Researcher: The target is glucosamine 6-phosphate N-acetyltransferase from Trypanosomatidae.

Its sequence is: MSSSIIIRDLETCDLGEVLELLSHLTSAPALSQEELEQLHARRVLAGVRTRVAVSSTTQKILGTASLIVEPKFTRGGKCVGHVEDVVTHPDCRGQGIGRELLSSLVEVARASDCYKVVLNCTDDMVAYYSKAGFRKCENQMRMSILPQ

The starting minibinder is: MRAPSRANRRITPAQRAVILEALNQGMPPEIIADALAPVFGYTPEEMLRIVRREERRLRRRRQ

Folding the sequences together gives this model.
Amino acid sequence: MSSSIIIRDLETCDLGEVLELLSHLTSAPALSQEELEQLHARRVLAGVRTRVAVSSTTQKILGTASLIVEPKFTRGGKCVGHVEDVVTHPDCRGQGIGRELLSSLVEVARASDCYKVVLNCTDDMVAYYSKAGFRKCENQMRMSILPQ
Amino acid sequence: MRAPSRANRRITPAQRAVILEALNQGMPPEIIADALAPVFGYTPEEMLRIVRREERRLRRRRQ
């Protein structure tokens, strides 16, 4: 099943399709190609690595996930990888694409000298990430900055 | 809106803004250029020349 997909780095030509894909996860208002390029440039400079899962037959983007690599003063300067924005195209759910993206991000984290990888998820996703090798640990705390 | 084909080889105001933002944060020009060359579609050498030009302009403004 998953052998028909290719996991690779996000490219500038992917940006419109990736934005549409992310709209299934959260609010993703339309942006021009120029705005997307600017945001991608800022993300790259901030240490964000974005991977895409591409169908080897149709060349469509079936999923995406990002890793933020945070350098630390502690632990001898090793990094922490933060997984964000994991989404699989609704038509392709249940085919293991999310797991392949996660595995790819763990490989990126290892290559980036990360000593751990962390994420936040809803309660109904805990079992999913536990099977992927994550352990439920601490709690997320949130403060809203913009009015609701 | 895209610039004409000749202007596509020159940085746009939006691209320049990203470069200036990174420079203002103290990021070394070489790091900026290596990261942004593939994103903006320049060679590493072209990108570094552009980043160093913006660095010089930024220093002049702060004097």

Modeller: Every structure and every change in binding here is a computed prediction rather than an experimental observation.

Researcher: What does M1G/A14S do to the starting design?

Modeller: Predicted affinity rises. Ala14, in the binder's second helix, lies against the target's Glu34 and makes a backbone hydrogen bond to its Gln38. Serine keeps both interactions and adds a hydrogen bond to Glu34, as suits a hydroxyl beside a carboxylate. Neither Met1 nor Gly1 holds a lasting contact, so serine is the likelier cause, though it isn't tested alone. This variant becomes the template.

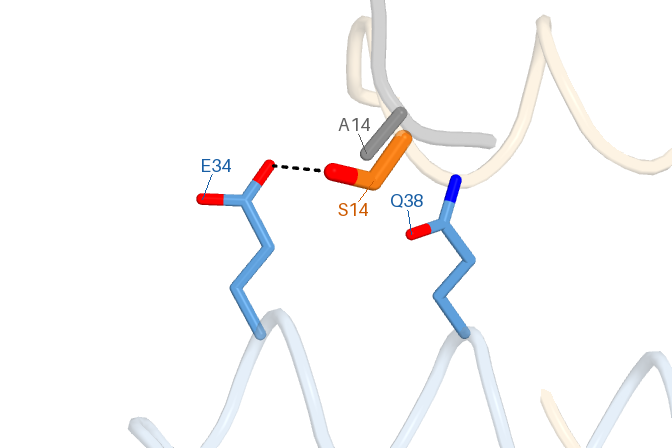
A14S beside the target's Glu34 and Gln38, with the old side chain gray, the new one orange and target residues blue. Here and below, any dashes link polar atoms that lie close in one sampled model; the description keeps to bonds found in a majority of the models.

Researcher: How about M27L/I32M/V39L/F40I?

Modeller: It is far inferior by the score, with no reliable placement on the target. In the template, the binder's loop residue Met27 rests on the target's Leu45, which Ile32 only grazes. In the third helix, Val39 fits against the target's His40, Ala41 and Val44, its backbone hydrogen-bonded to Thr12, while Phe40 covers the target's Glu37 and Ala41. All the replacements are hydrophobic, which suggests that shape matters too.

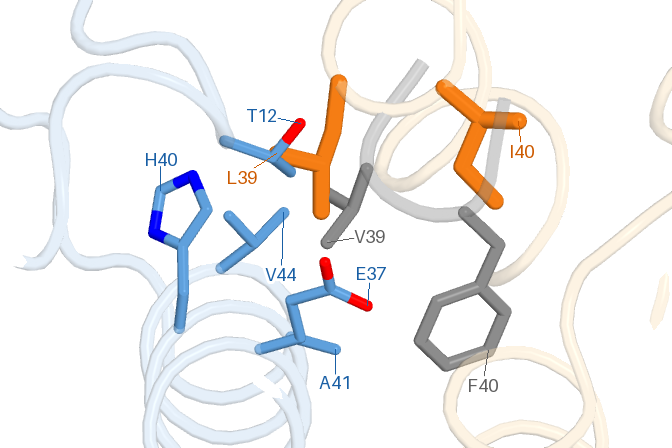
V39L and F40I with the target's Thr12, Glu37, His40, Ala41 and Val44.

Researcher: And M27Q/A35L, in the loop and third helix?

Modeller: That pair is expected to help. The binder's Ala35 scarcely reaches the target's Val44 and Leu45, whereas leucine packs against both. Gln27 gives up most of methionine's contact with Leu45, but the binder's Ala22 now settles against that residue. Better coverage of this hydrophobic patch plausibly explains the gain, and both mutations join the template.

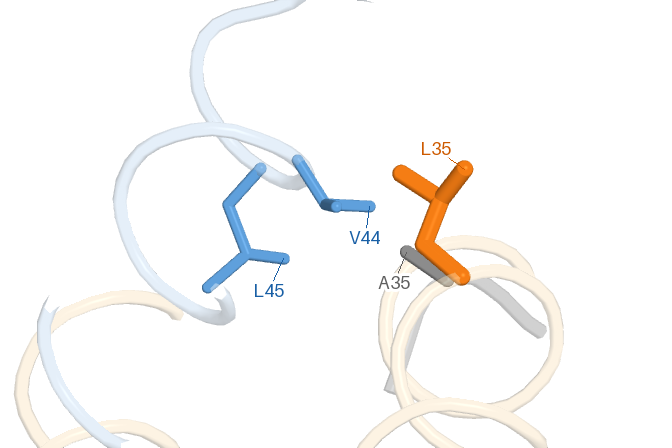
A35L next to the target's Val44 and Leu45.

Researcher: What happens with G1Y/A22F?

Modeller: Predicted affinity falls sharply, and the binding pose becomes uncertain. The binder's Gly1 has no stable contact to lose, but Ala22, in the second helix, sits directly against the target's Leu45. A phenyl ring may be too bulky where a methyl group already reaches, although the tyrosine could contribute as well.

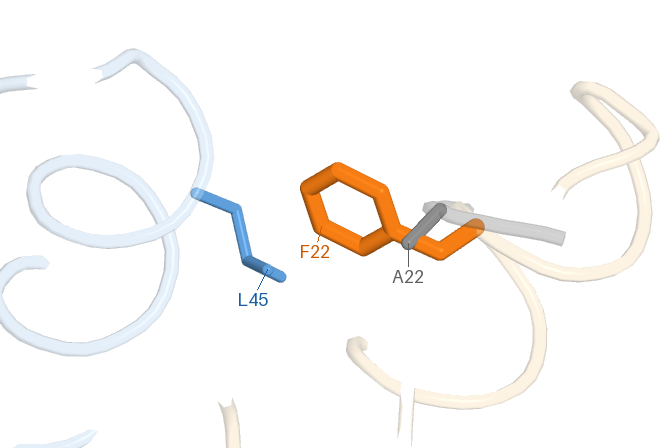
A22F beside the target's Leu45.

Researcher: What about Q15N/A22V/L35D/L36F?

Modeller: This is expected to hurt badly, and no dependable pose emerges. The binder's Gln15 hydrogen-bonds to the target's Glu37, which the shorter asparagine may not reach. Its Ala22, Leu35 and Leu36 surround the target's Leu45, with Leu36 also meeting Ala41. The variant enlarges two of these side chains and puts a negative charge on the other. Any of those changes could spoil the fit.

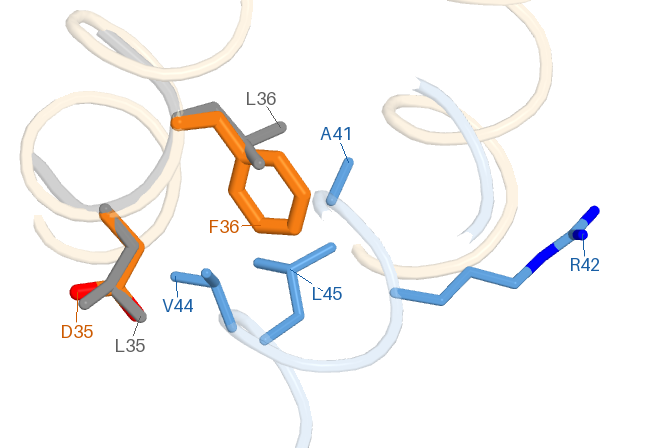
L36F and L35D laid onto the template's pose, near the target's Ala41, Arg42, Val44 and Leu45.

Researcher: How does S14A/E21K/L36V/F40L compare?

Modeller: By the score it is greatly inferior, without a trustworthy complex. Glu21, in the binder's second helix, forms a salt bridge with the target's Arg42, and lysine would put like charges together. Valine and leucine shrink the side chains at 36 and 40 that cover the target's Ala41. Alanine at 14 gives the same backbone hydrogen bond to Gln38 in the starting design, so I suspect the other mutations more.

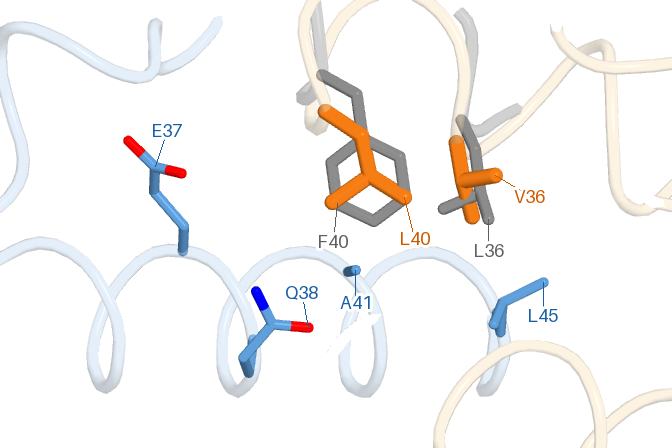
L36V and F40L with the target's Glu37, Gln38, Ala41 and Leu45.

Researcher: Suppose the variant is E21I/L35I/V39S/F40L.

Modeller: Then predicted affinity falls steeply, and the binder has no well-defined position. Isoleucine at 21 cannot form the salt bridge to the target's Arg42, and at 35 it moves the branch point of the side chain facing Val44 and Leu45. Serine offers less nonpolar surface than the binder's Val39, and leucine lacks Phe40's broad ring. These effects can't be separated.

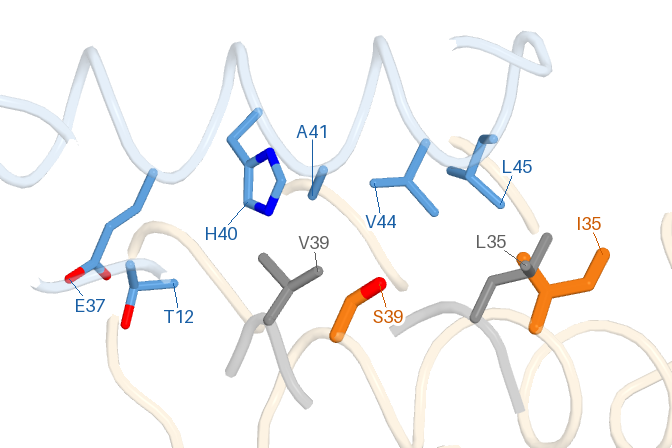
V39S and L35I with the target's Thr12, Glu37, His40, Ala41, Val44 and Leu45.

Researcher: What is the result for E21Q/V39Y?

Modeller: A large fall in predicted affinity, with the pose left in doubt. Glutamine has nearly the shape of the binder's Glu21 but lacks the charge that pairs with the target's Arg42. Tyrosine brings a large ring to where Val39 nestles among the target's His40, Ala41 and Val44. Lost attraction, crowding or both could be responsible.

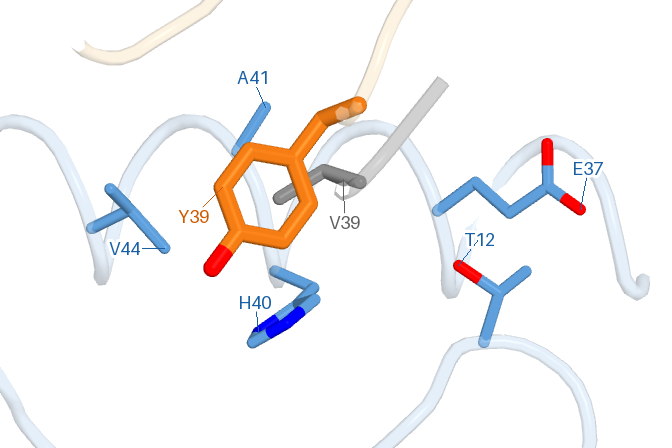
V39Y with the target's Thr12, Glu37, His40, Ala41 and Val44.

Researcher: And G1Y/V18I/E21Q/V39S?

Modeller: The combination is expected to hurt a great deal and yields no convincing pose. Val18, in the binder's second helix, lies against the target's Gln38, Ala41 and Arg42, where even one more carbon might be awkward. The variant also neutralizes Glu21 and makes position 39 small and polar, so isoleucine can't be singled out. Position 1 has no lasting contact in the template.

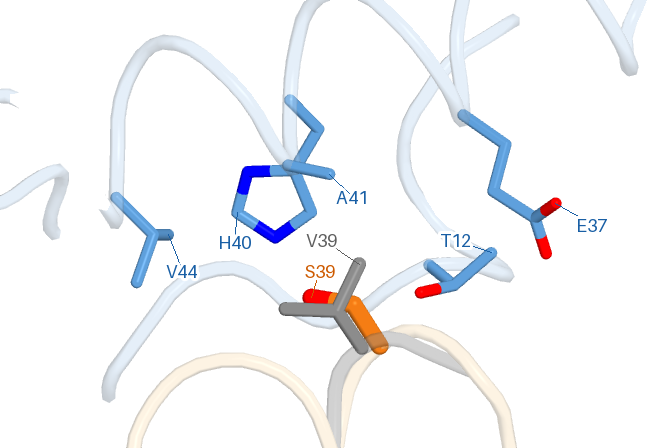
V39S laid onto the template's pose, near the target's Thr12, Glu37, His40, Ala41 and Val44.

Researcher: Where does Q15E/L35K leave us?

Modeller: Far inferior to the template by the score. The binder's Gln15 hydrogen-bonds to the target's Glu37, but glutamate holds no contact, perhaps because the carboxylates repel. The binder also loses Ser14's backbone bond to Gln38 and Phe40's packing on Glu37. Lys35 still lies along the target's Val44 and Leu45, presumably using its hydrocarbon stem. The losses cluster around position 15, which points to the glutamate without clearing the lysine.

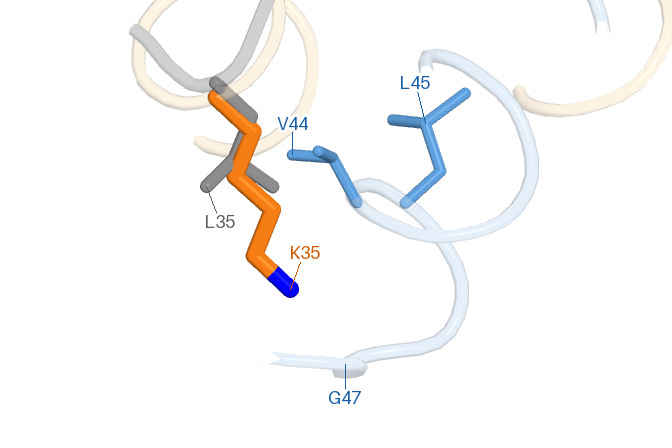
L35K near the target's Val44, Leu45 and Gly47.

Researcher: What do you make of A17H/A22L/L36V/F40A?

Modeller: Predicted affinity falls a long way, and the placement is unreliable. Histidine adds bulk where the binder's Ala17 brushes the target's Gln38, and leucine does so where Ala22 meets Leu45. Meanwhile, trimming the binder's Leu36 and removing Phe40's ring would uncover the target's Ala41. The interface may end up crowded in one place and hollow in another.

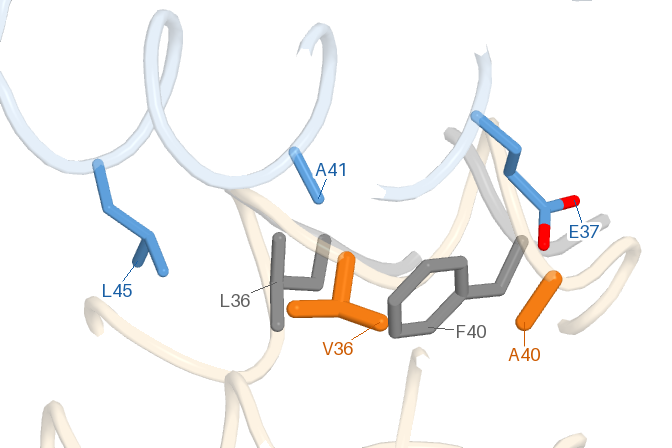
L36V and F40A laid onto the template's pose, near the target's Glu37, Ala41 and Leu45.

Researcher: How does T12S/L35A fare?

Modeller: It is expected to hurt. The binder's own residue 12 sits in a loop, with no persistent target contact as threonine or serine. At 35, alanine only skims the target's Val44 and Leu45, where leucine packs well. Together with the earlier gain that included A35L, this supports the inference that leucine's reach matters here. The template keeps Leu35.

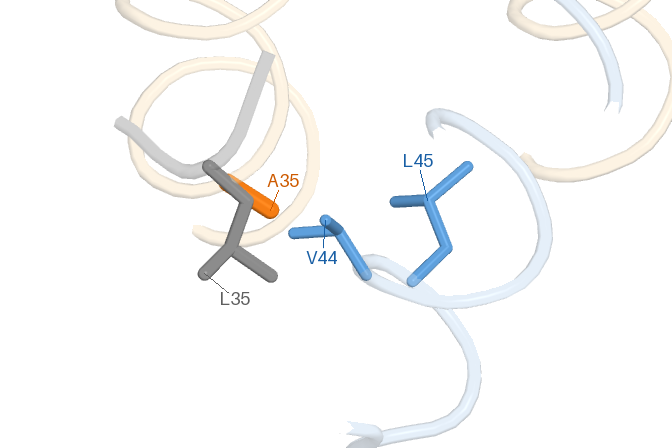
L35A beside the target's Val44 and Leu45.

Researcher: What about V18A/A22Q, both in the second helix?

Modeller: The variant is much inferior by the score, and its pose can't be trusted. Alanine removes the methyl groups with which the binder's Val18 meets the target's Gln38, Ala41 and Arg42. Glutamine puts a longer, polar side chain where Ala22 touches the target's Leu45. Either could loosen this helix's fit.

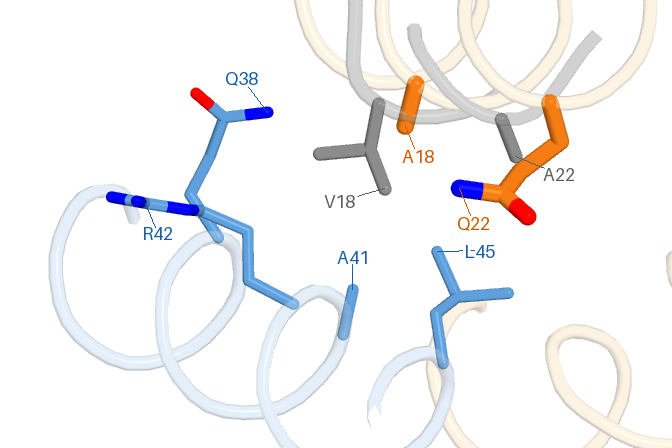
V18A and A22Q with the target's Gln38, Ala41, Arg42 and Leu45.

Researcher: And E21W/P38L/V39R/F40H?

Modeller: Predicted affinity falls heavily, with no credible arrangement of the complex. Tryptophan cannot replace Glu21's salt bridge to the target's Arg42. The binder's Pro38 has only a glancing contact with the target's Thr12, but its neighbours Val39 and Phe40 supply much of the packing around the target's Ala41. Charged arginine and polar histidine seem poor substitutes against that methyl group.

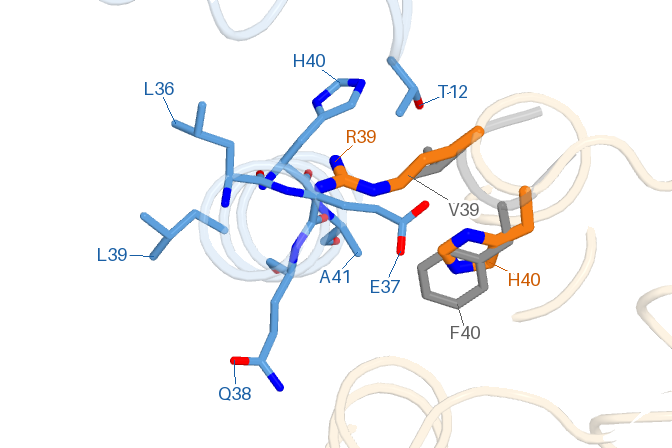
V39R and F40H laid onto the template's pose, near the target's Thr12, Glu37, His40 and Ala41.

Researcher: What does S5E/A17V/P28A/D34E do?

Modeller: Predicted affinity rises, and the whole set enters the template. The binder's Val17 lightly touches the target's Gln38 and Arg42, where alanine brushes only Gln38. Binder positions 5, 28 and 34, in the first helix, a loop and the third helix, hold no lasting target contact before or after. So the contacts explain little. Glutamate generally favors helices more than serine or aspartate does, which might steady the fold, but no single mutation can be credited.

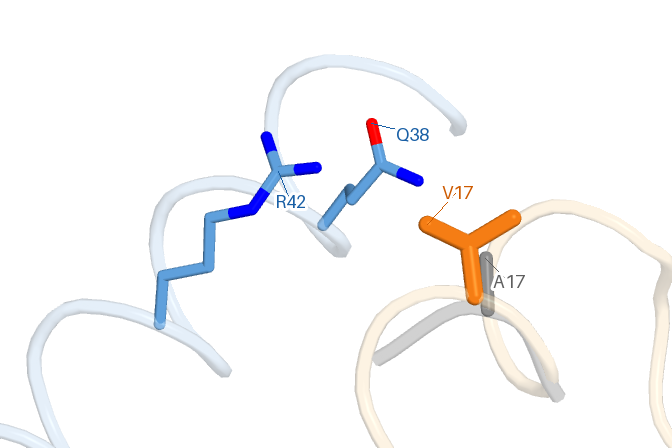
A17V near the target's Gln38 and Arg42.

Researcher: How about R2K/Q25R?

Modeller: Predicted affinity is essentially unchanged. The binder's residue 2 stays positive and makes no regular contact. Arg25, in the second helix, just reaches the target's Leu45, whereas glutamine has no steady contact. So light a touch apparently adds little, and the template stays as it is.

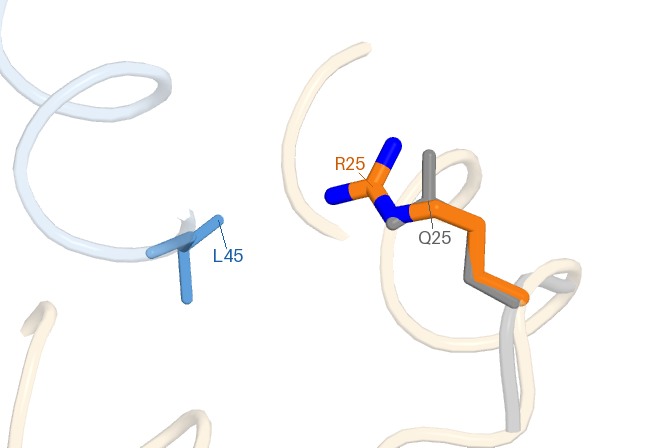
Q25R near the target's Leu45.

Researcher: And V17I/V39F?

Modeller: This pair is expected to hurt severely, leaving the pose unresolved. Isoleucine slightly extends the binder's Val17, at the edge of the interface by the target's Gln38 and Arg42. Phenylalanine greatly enlarges Val39, which already fits against the target's His40, Ala41 and Val44. Crowding at 39 seems the likelier cause, and would agree with the variant carrying tyrosine there.

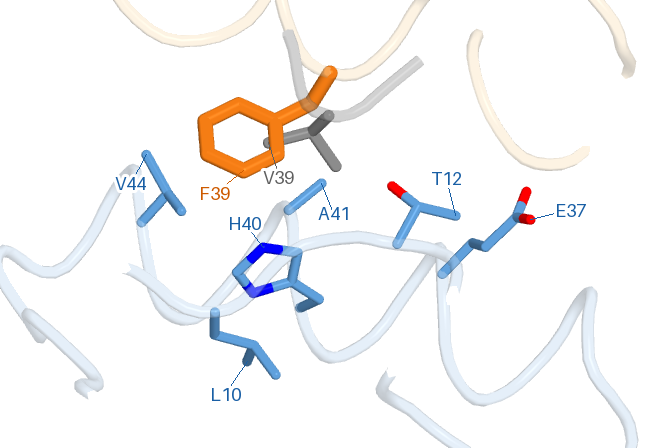
V39F with the target's Leu10, Thr12, Glu37, His40, Ala41 and Val44.

Researcher: Which design comes out best overall?

Modeller: The template carrying M1G/S5E/A14S/A17V/M27Q/P28A/D34E/A35L. It is far superior to the start by the score, and its interface is predicted with confidence.

Its sequence is: GRAPERANRRITPSQRVVILEALNQGQAPEIIAELLAPVFGYTPEEMLRIVRREERRLRRRRQ

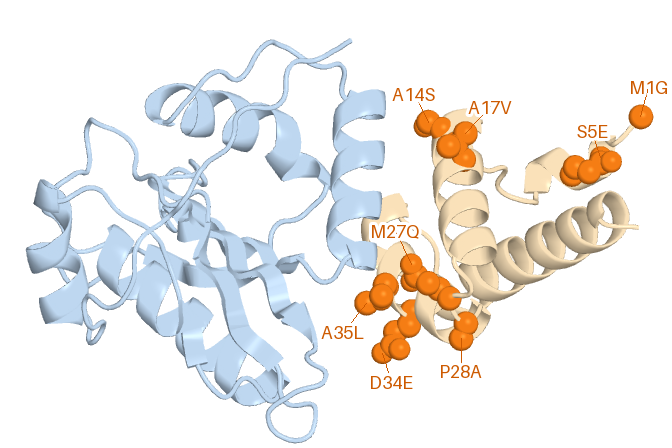
The whole final complex, with the target pale blue, the binder pale orange and side chains that differ from the start as orange spheres.

Researcher: So what does this target want from a binder?

Modeller: The predictions favor two helices fitted closely around the target's Ala41, Val44 and Leu45. On the binder, that means compact valines at 18 and 39, a small alanine at 22, leucines at 35 and 36, and a phenylalanine ring at 40. Polar partners flank this packing: Ser14 for the target's Glu34, neutral Gln15 for its Glu37, and negatively charged Glu21 for its Arg42. Backbone hydrogen bonds from binder positions 14 and 39 reach the target's Gln38 and Thr12, respectively.

The predictions argue against enlarging position 22, shrinking 35 or 40, putting an acid at 15, removing the charge at 21, or reshaping 18, 36 and 39, even with other hydrophobic residues. Because the mutations come in groups, these are patterns across variants, and each individual preference remains an inference.